Minibinder substitutions against the DNA polymerase III chi subunit

The target is the chi subunit of DNA polymerase III from Atopomonas.

Target sequence: MSARVDFYIQGSDQAQQRLILACQIAGKAYRTGQRVHLYCRDQAQLNTLDELLWSLRDEAFFAHDSQPPYHAPITLGHSDDAPKADVLINLAPNIPAFVGQFPRIMELLNQEPEVIQSGRDNYRHYRQQGYDLHSHNL

Starting binder sequence: MSLEELAERAKRTGSAADIIRLIAELERGFRLLRREEKGLLKRALAGAADPEEARRIKRRYRGIMKEIRDEIKDLYREAKAQ

The two are predicted to dock like this:
């Protein structure tokens, strides 16, 4: 269990700003040739991310798949199915069962109480499992 | 082969190879069009008489890029329909 986990902690308590950050990170990874899976809490969150990725930048095209079959460099899901990818971005309160297949995990947190609480639980889990943990206050 | 033909083929076959090829060609086409439009933008800005005209020129450019992106998005979404 030597995969890297980065916790990014936004100062905002606005859910929309957290999702915009996720899309910005995914877009940067896309431009550098990396594959990214965004793990979402539910279909509503997934639908919001899908729309943001299509509209985020007028000067950019971010090919992504919001359901299987997964072919695009950016993928979104809220189920136990995930493609192979370079980065997992976790936006759900839980750690997905497939987390161990990713060499790098990003936990995106903000100041929403529920997100903070689940983030603490997930941090303890990763620490207990021996992951390489890093924290970044944004 | 045009982007429309590639998208139609990908939709018809549903194969991973055709979808992956379509993504690559959509990305290439978008980059080429953006490069051309950015060149036109730079030339138009060099001739702008004042900051308000420059803002109008930039706004027009962004509108064109949004239309191109939306067309490419629609091609991809149609190819993935099914």
């Amino acid at each position: 269990m030597s995969a890297r986990v980065d916790f990014y902690i936004q100062g905002s308590d606005q859910a929309q700003q957290r999702l915009i950050l996720a899309c910005q990170i995914a877009g940067k990874a896309y431009r550098t040739g990396q594959r990214v899976h965004l793990y979402c809490r539910d279909q509503a969150q997934l639908n919001t991310l899908d729309e943001l990725l299509w509209s985020l930048r007028d000067e950019a095209f971010f090919a992504h798949d919001s359901q299987p079959p997964y072919h695009a460099p950016i993928t979104l899901g809220h189920s136990d199915d995930a493609p192979k990818a370079d980065v997992l971005i976790n936006l759900a309160p839980n750690i997905p069962a497939f987390v161990g297949q990713f060499p790098r995990i990003m936990e995106l947190l903000n100041q929403e109480p529920e997100v903070i609480q689940s983030g603490r639980d997930n941090y303890r889990h990763y620490r207990q499992q021996g992951y390489d943990l890093h924290s970044h206050n944004l | 082969m045009s982007l429309e033909e590639l998208a139609e083929r990908a939709k018809r076959t549903g194969s991973a190879a055709d979808i992956i090829r379509l993504i690559a060609e959509l990305e290439r086409g978008f980059r080429l069009l953006r490069r051309e439009e950015k060149g036109l933008l730079k030339r138009a800005l060099a001739g702008a008489a004042d900051p308000e005209e420059a803002r109008r020129i930039k706004r027009r450019y962004r509108g064109i890029m949004k239309e191109i992106r939306d067309e490419i998005k629609d091609l991809y979404r149609e190819a993935k329909a099914q």

All structures and binding outcomes here are computed predictions, not measurements.

Step 1. If the binder is given L to F at position 26 and Y to R at position 76, it is predicted to bind the target far worse than the starting design, which is the first baseline. In that design, L26 on binder helix 2 rests against target F61, while Y76 on helix 3 lies against target W54 and hydrogen bonds to target D65. The variant cannot be placed reliably on the target. Phenylalanine may crowd F61 and arginine lacks an aromatic ring to set against W54, so either substitution could be responsible.

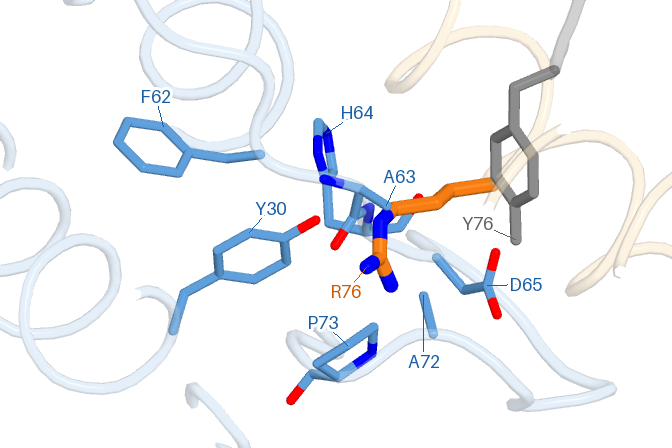
Y to R at position 76, overlaid on the baseline pose near target H64 and D65, with the old side chain gray, the new one orange and target residues blue. Each close-up shows one of several predicted models, with close polar atoms joined by dashes; only those that persist from model to model count as bonds in the text.

Step 2. E to F at position 27 in the binder: predicted to be a much poorer binder than the baseline. E27, on helix 2, hydrogen bonds to target Y30 and sits against both that ring and target F61. With phenylalanine there, no dependable binding mode emerges. Aromatic neighbors might seem to invite another ring, but this single substitution suggests that the site needs glutamate's hydrogen bond, has little room for a ring, or both.

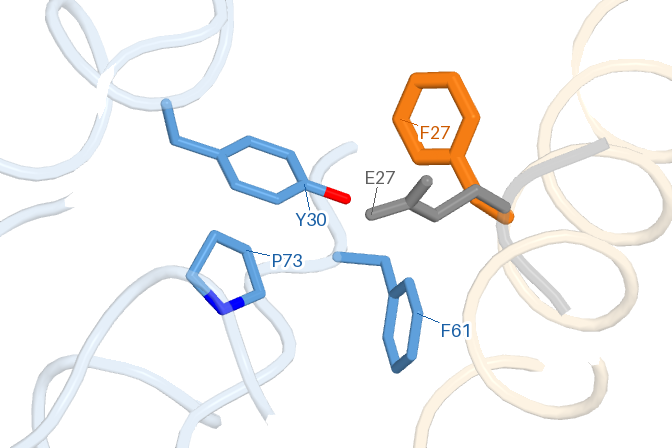
E to F at position 27, with target Y30, F61 and P73.

Step 3. For the variant with R to Q at position 62 and Y to E at position 76, we'd expect binding to be far weaker than the baseline's. Binder R62, on helix 3, only grazes target D58 and E59, whereas binder Y76 engages target W54 and D65. The variant's placement is uncertain. Glutamate at 76 plausibly gives up ring packing and repels D65, though removing a positive charge near D58 and E59 may also contribute.

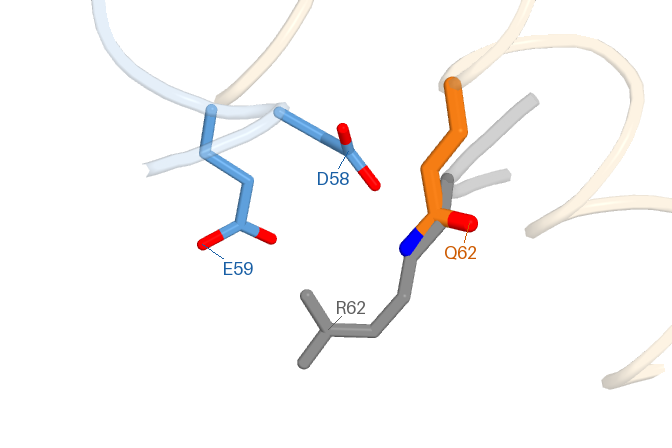
R to Q at position 62, overlaid on the baseline pose beside target D58 and E59.

Step 4. If the binder is given Y to F at position 61 and K to R at position 73, it is expected to bind much worse than the baseline. On binder helix 3, Y61 touches and hydrogen bonds to target E59, and K73 lies against target W54. Both substitutions look conservative, yet the modeled complex is unreliable. Phenylalanine lacks the hydroxyl that bonds to E59, a reasonable explanation, although the bulkier tip of arginine cannot be ruled out.

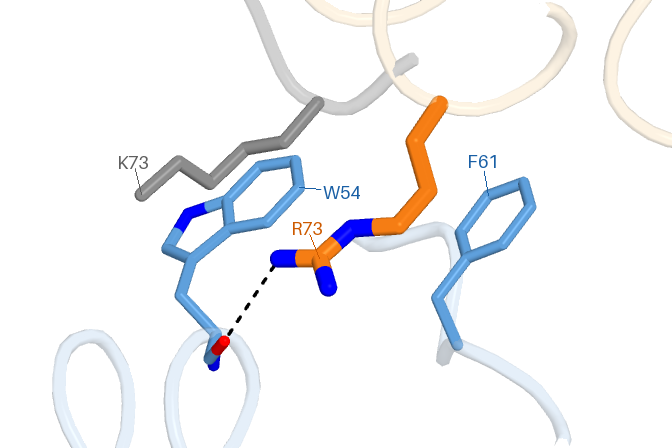
K to R at position 73, with target W54 and F61.

Step 5. R to K at position 34 and K to R at position 66 in the binder: predicted to be a better binder than the baseline. On helix 2, K34 keeps arginine's contact with target E59 and its hydrogen bond to that residue's backbone, though it comes near the like charge of target R57. On helix 3, K66 simply rests on target D58, while R66 adds a salt bridge to it. Arginine's longer reach and broad charged head suit a carboxylate, so this may be the source of the gain, but the two substitutions are not tested apart. Both enter the baseline.

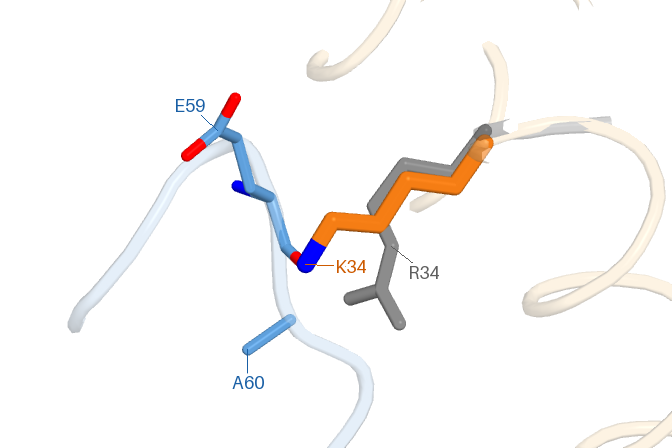
R to K at position 34, with target E59 and A60.

Step 6. For the variant with R to V at position 77, we'd expect binding to be stronger than the baseline's. Both side chains touch target W54 from helix 3, and with valine present, binder R69 gains a hydrogen bond to the backbone of target S55. A compact hydrophobic group may suit the tryptophan better than a long charged one and let the helix settle more favorably. V77 is carried forward with K34 and R66.

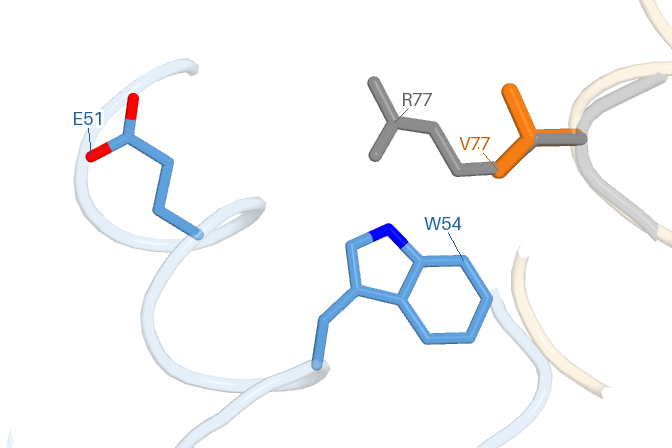
R to V at position 77, with target E51 and W54.

Step 7. If the binder is given K to R at position 11 and V to K at position 77, it is predicted to bind worse than the baseline. Position 11, on helix 1, has no lasting target contact with either residue. K77 still touches target W54, but binder R69 loses its bond to the target S55 backbone. That bond is absent with both arginine and lysine at 77, which points to the long positive side chain as the probable cause.

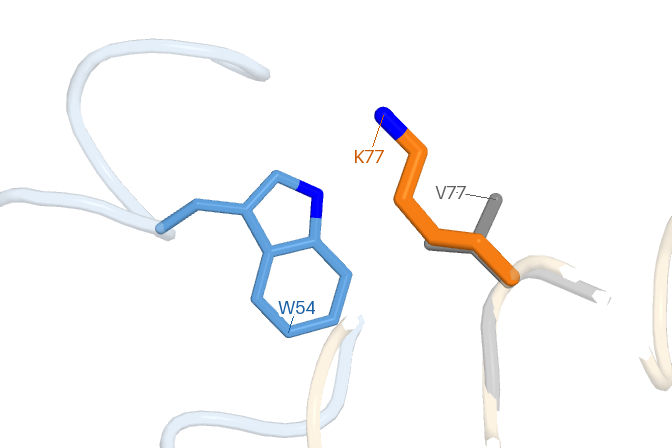
V to K at position 77, with target W54.

Step 8. R to A at position 62 and Y to W at position 76 in the binder: expected to be a far poorer binder than the baseline. Position 62 only brushes target D58 before and after. W76 stays against target W54 but hydrogen bonds to the backbone of target H64 instead of to D65. Binder R69 also loses its bond to target S55, and binder V77 its contact with W54. The larger ring may displace this part of helix 3, although its effect is not separated from that of A62.

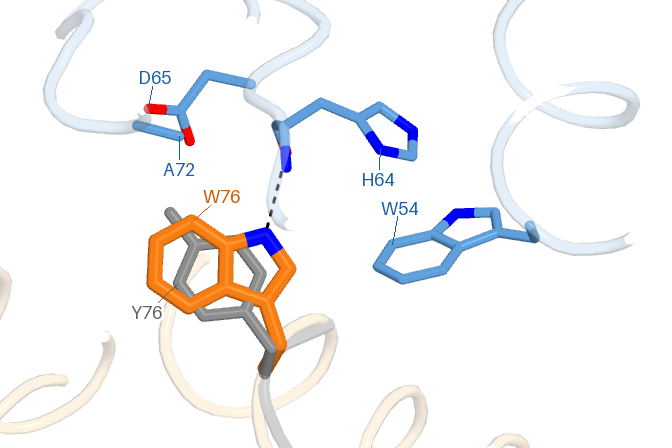
Y to W at position 76, with target W54, H64 and D65.

Step 9. For the variant with E to D at position 27 and E to G at position 53, we'd expect binding to be much weaker than the baseline's. No trustworthy arrangement of the two chains is found. Aspartate keeps the charge of binder E27 but may be too short to reach target Y30 and F61. Binder E53 makes no consistent target contact, though glycine there could destabilize helix 3.

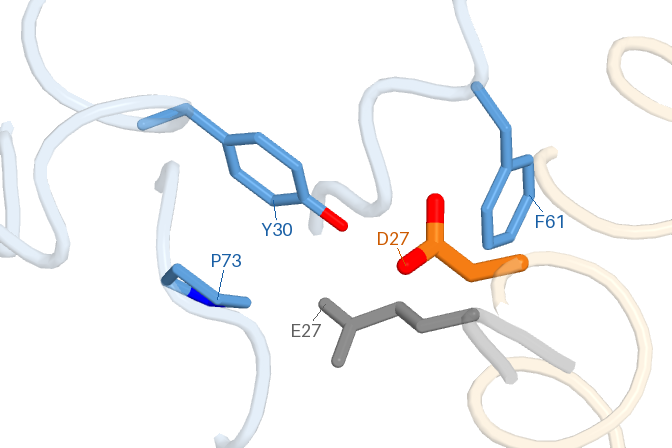
E to D at position 27, overlaid on the baseline pose near target Y30 and F61.

Step 10. If the binder is given K to R at position 58 and Y to F at position 61, it is predicted to bind far worse than the baseline. Binder K58, on helix 3, has no regular partner on the target, while Y61 hydrogen bonds to target E59. The variant does not dock convincingly. Phenylalanine at 61 now fares badly alongside two different substitutions, strengthening the inference that the tyrosine hydroxyl matters.

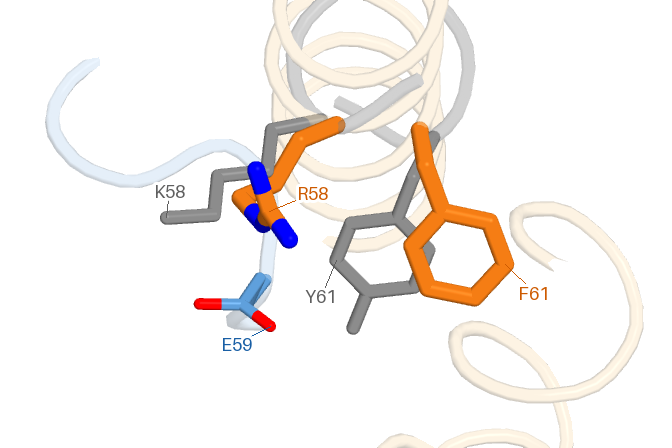
Y to F at position 61 and K to R at position 58, overlaid on the baseline pose with target E59.

Step 11. A to V at position 16 and F to L at position 30 in the binder: predicted to be a much poorer binder than the baseline. Both sit on helix 2, where A16 just reaches target H71 and F30 spreads across target E59, A60 and F61. The variant's contacts are too uncertain to read. Leucine may cover this target loop less well than a flat ring does, and valine, which is less at home in a helix than alanine, may add a cost.

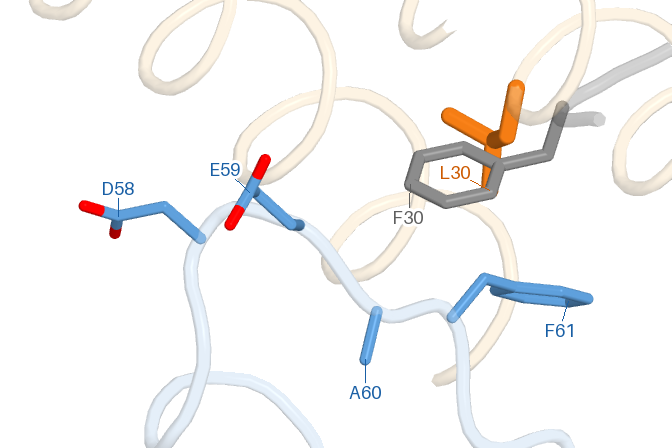
F to L at position 30, overlaid on the baseline pose near target E59, A60 and F61.

Step 12. For the variant with E to I at position 27 and R to H at position 69, we'd expect binding to be far weaker than the baseline's. From helix 3, binder R69 hydrogen bonds to the backbone of target W54, S55 and R57, forms a salt bridge with D58, and nestles against W54, S55 and A60. The variant has no well-defined bound position. Histidine is short and mostly neutral, so it probably cannot sustain this network, and isoleucine at 27 cannot hydrogen bond to target Y30.

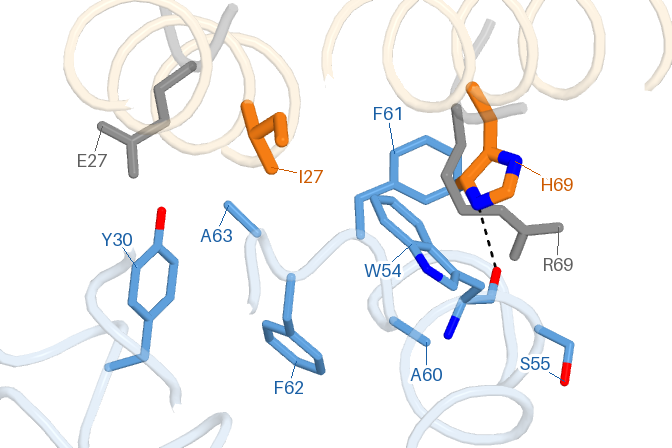
R to H at position 69 and E to I at position 27, with target Y30, W54, S55, A60 and F61.

Step 13. If the binder is given R to E at position 59, it is expected to bind about as well as the baseline. Neither residue at this helix 3 position keeps contact with the target, which probably explains why even a charge reversal is tolerated. The baseline retains R59.

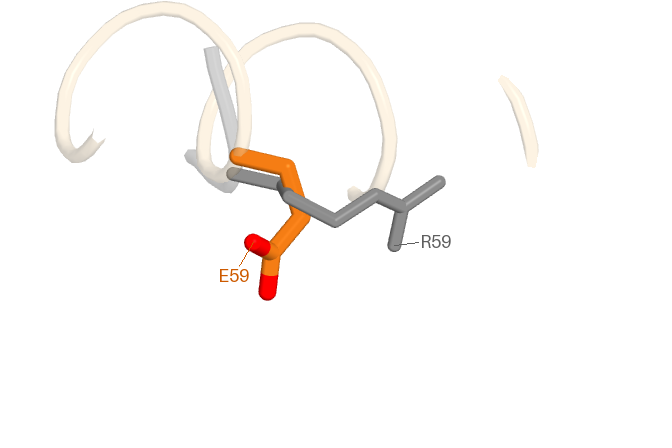
R to E at binder position 59, with no target residue near enough to show.

Step 14. I to L at position 72 and L to I at position 75 in the binder: predicted to be on par with the baseline. On helix 3, L72 meets target F61 as I72 does, and position 75 stays out of steady contact. Binder E27 loses its packing with target F61, and binder V77 with target W54, at no evident cost. Position 72 appears to accept either similarly sized hydrophobic residue. Neither substitution is kept.

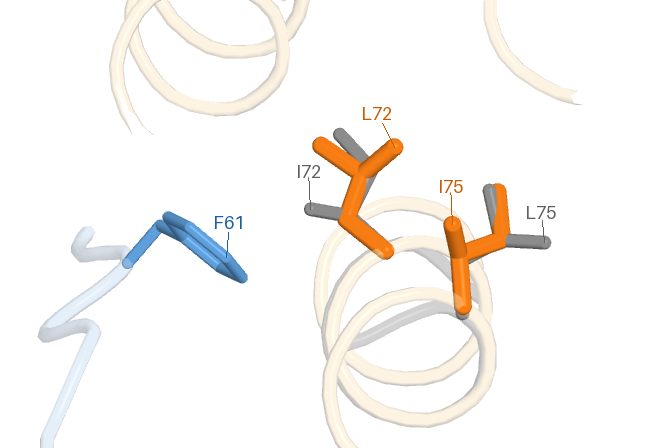
I to L at position 72 and L to I at position 75, with target F61.

Step 15. For the variant with R to Y at position 66 and R to L at position 69, we'd expect binding to be much weaker than the baseline's. Both binder arginines form salt bridges with target D58, and R69 also holds the neighboring target backbone. No credible complex is predicted without them. The replacements are uncharged and leucine's side chain cannot donate hydrogen bonds, so the target loop probably loses its main polar partners.

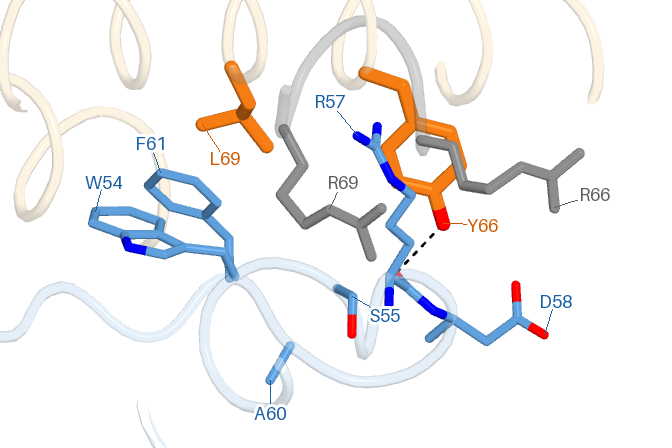
R to L at position 69 and R to Y at position 66, with target W54, S55, R57 and D58.

Step 16. If the binder is given M to K at position 65 and R to H at position 66, it is predicted to bind far worse than the baseline. On helix 3, M65 only skims target D58 and E59. K65 presses against D58, but H66 loses both the packing and the salt bridge that R66 makes there. Binder Y61 lets go of target E59, and binder R69 loses its bond to the target R57 backbone. A new contact between binder I23 and target A63 apparently cannot offset this loosening along the acidic loop.

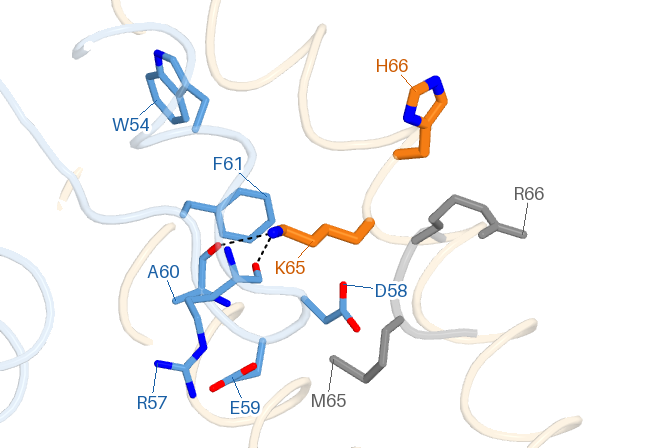
M to K at position 65 and R to H at position 66, with the old binder overlaid on the new pose near target R57, D58 and E59.

Step 17. Y to R at position 61 and K to F at position 73 in the binder: expected to be a far poorer binder than the baseline. In principle, arginine could replace Y61 as a partner for target E59, and phenylalanine could replace K73 against target W54. Yet the variant finds no reliable fit, so there are no new contacts to explain the result. Side-chain shape may matter here as much as matching chemistry.

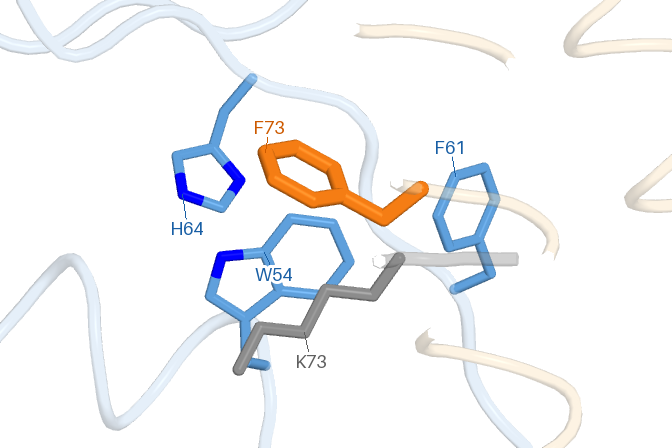
K to F at position 73, with target W54, F61 and H64.

Step 18. For the variant with E to I at position 27 and K to V at position 73, we'd expect binding to be much weaker than the baseline's. Its position on the target is unresolved. Isoleucine cannot make the hydrogen bond from binder E27 to target Y30, and valine may not reach target W54 as K73 does. Every replacement of E27 fares badly, while K73 is never changed alone, so its share is unclear.

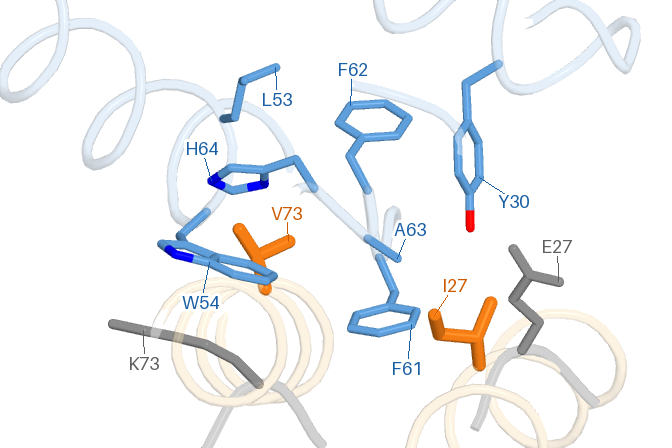
E to I at position 27 and K to V at position 73, overlaid on the baseline pose near target Y30, W54 and F61.

The best design overall comes from step 6 and carries R to K at position 34, K to R at position 66 and R to V at position 77. It is predicted to bind far better than the starting design, with a confidently modeled interface.

Final binder sequence: MSLEELAERAKRTGSAADIIRLIAELERGFRLLKREEKGLLKRALAGAADPEEARRIKRRYRGIMREIRDEIKDLYVEAKAQ

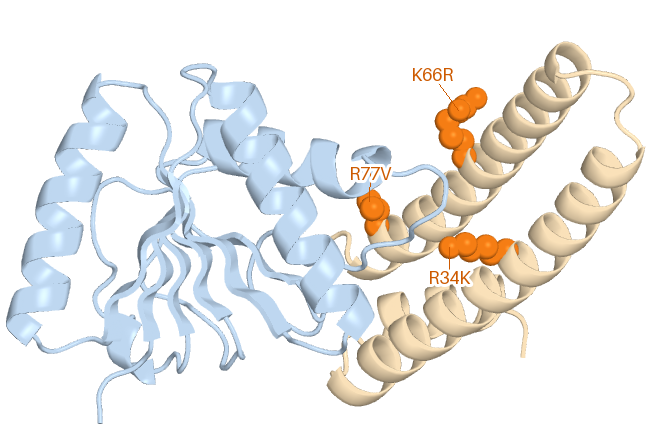
The whole final complex, with the target pale blue, the binder pale orange and the side chains that differ from the start as orange spheres.

The predictions favor a binder whose helices 2 and 3 surround the target loop from R57 to F61. Its polar core is arginine at 66 and 69 for target D58, with R69 also bonding to the target backbone, plus tyrosine at 61 for target E59 and lysine at 34 for that residue's backbone. Glutamate at 27 supplies the hydrogen bond to target Y30.

Around this core, the modeled interface favors well-fitted nonpolar groups: L26, F30 and isoleucine or leucine at 72 against target F61, and tyrosine at 76 and a compact valine at 77 beside K73 against target W54. Binder Y76 also bonds to target D65. Three binder residues that are never varied complete the site: I19 and I23 rest on target H71, and K80 engages target D65, P69 and H71.

The predictions disfavor replacing binder E27, removing the arginines facing target D58, dropping the hydroxyl of binder Y61, exchanging the rings at 30 or 76, and placing a long positive side chain at 77. Most of these cautions rest on paired substitutions, but together they suggest that even conservative changes are risky where a side chain hydrogen bonds to this target.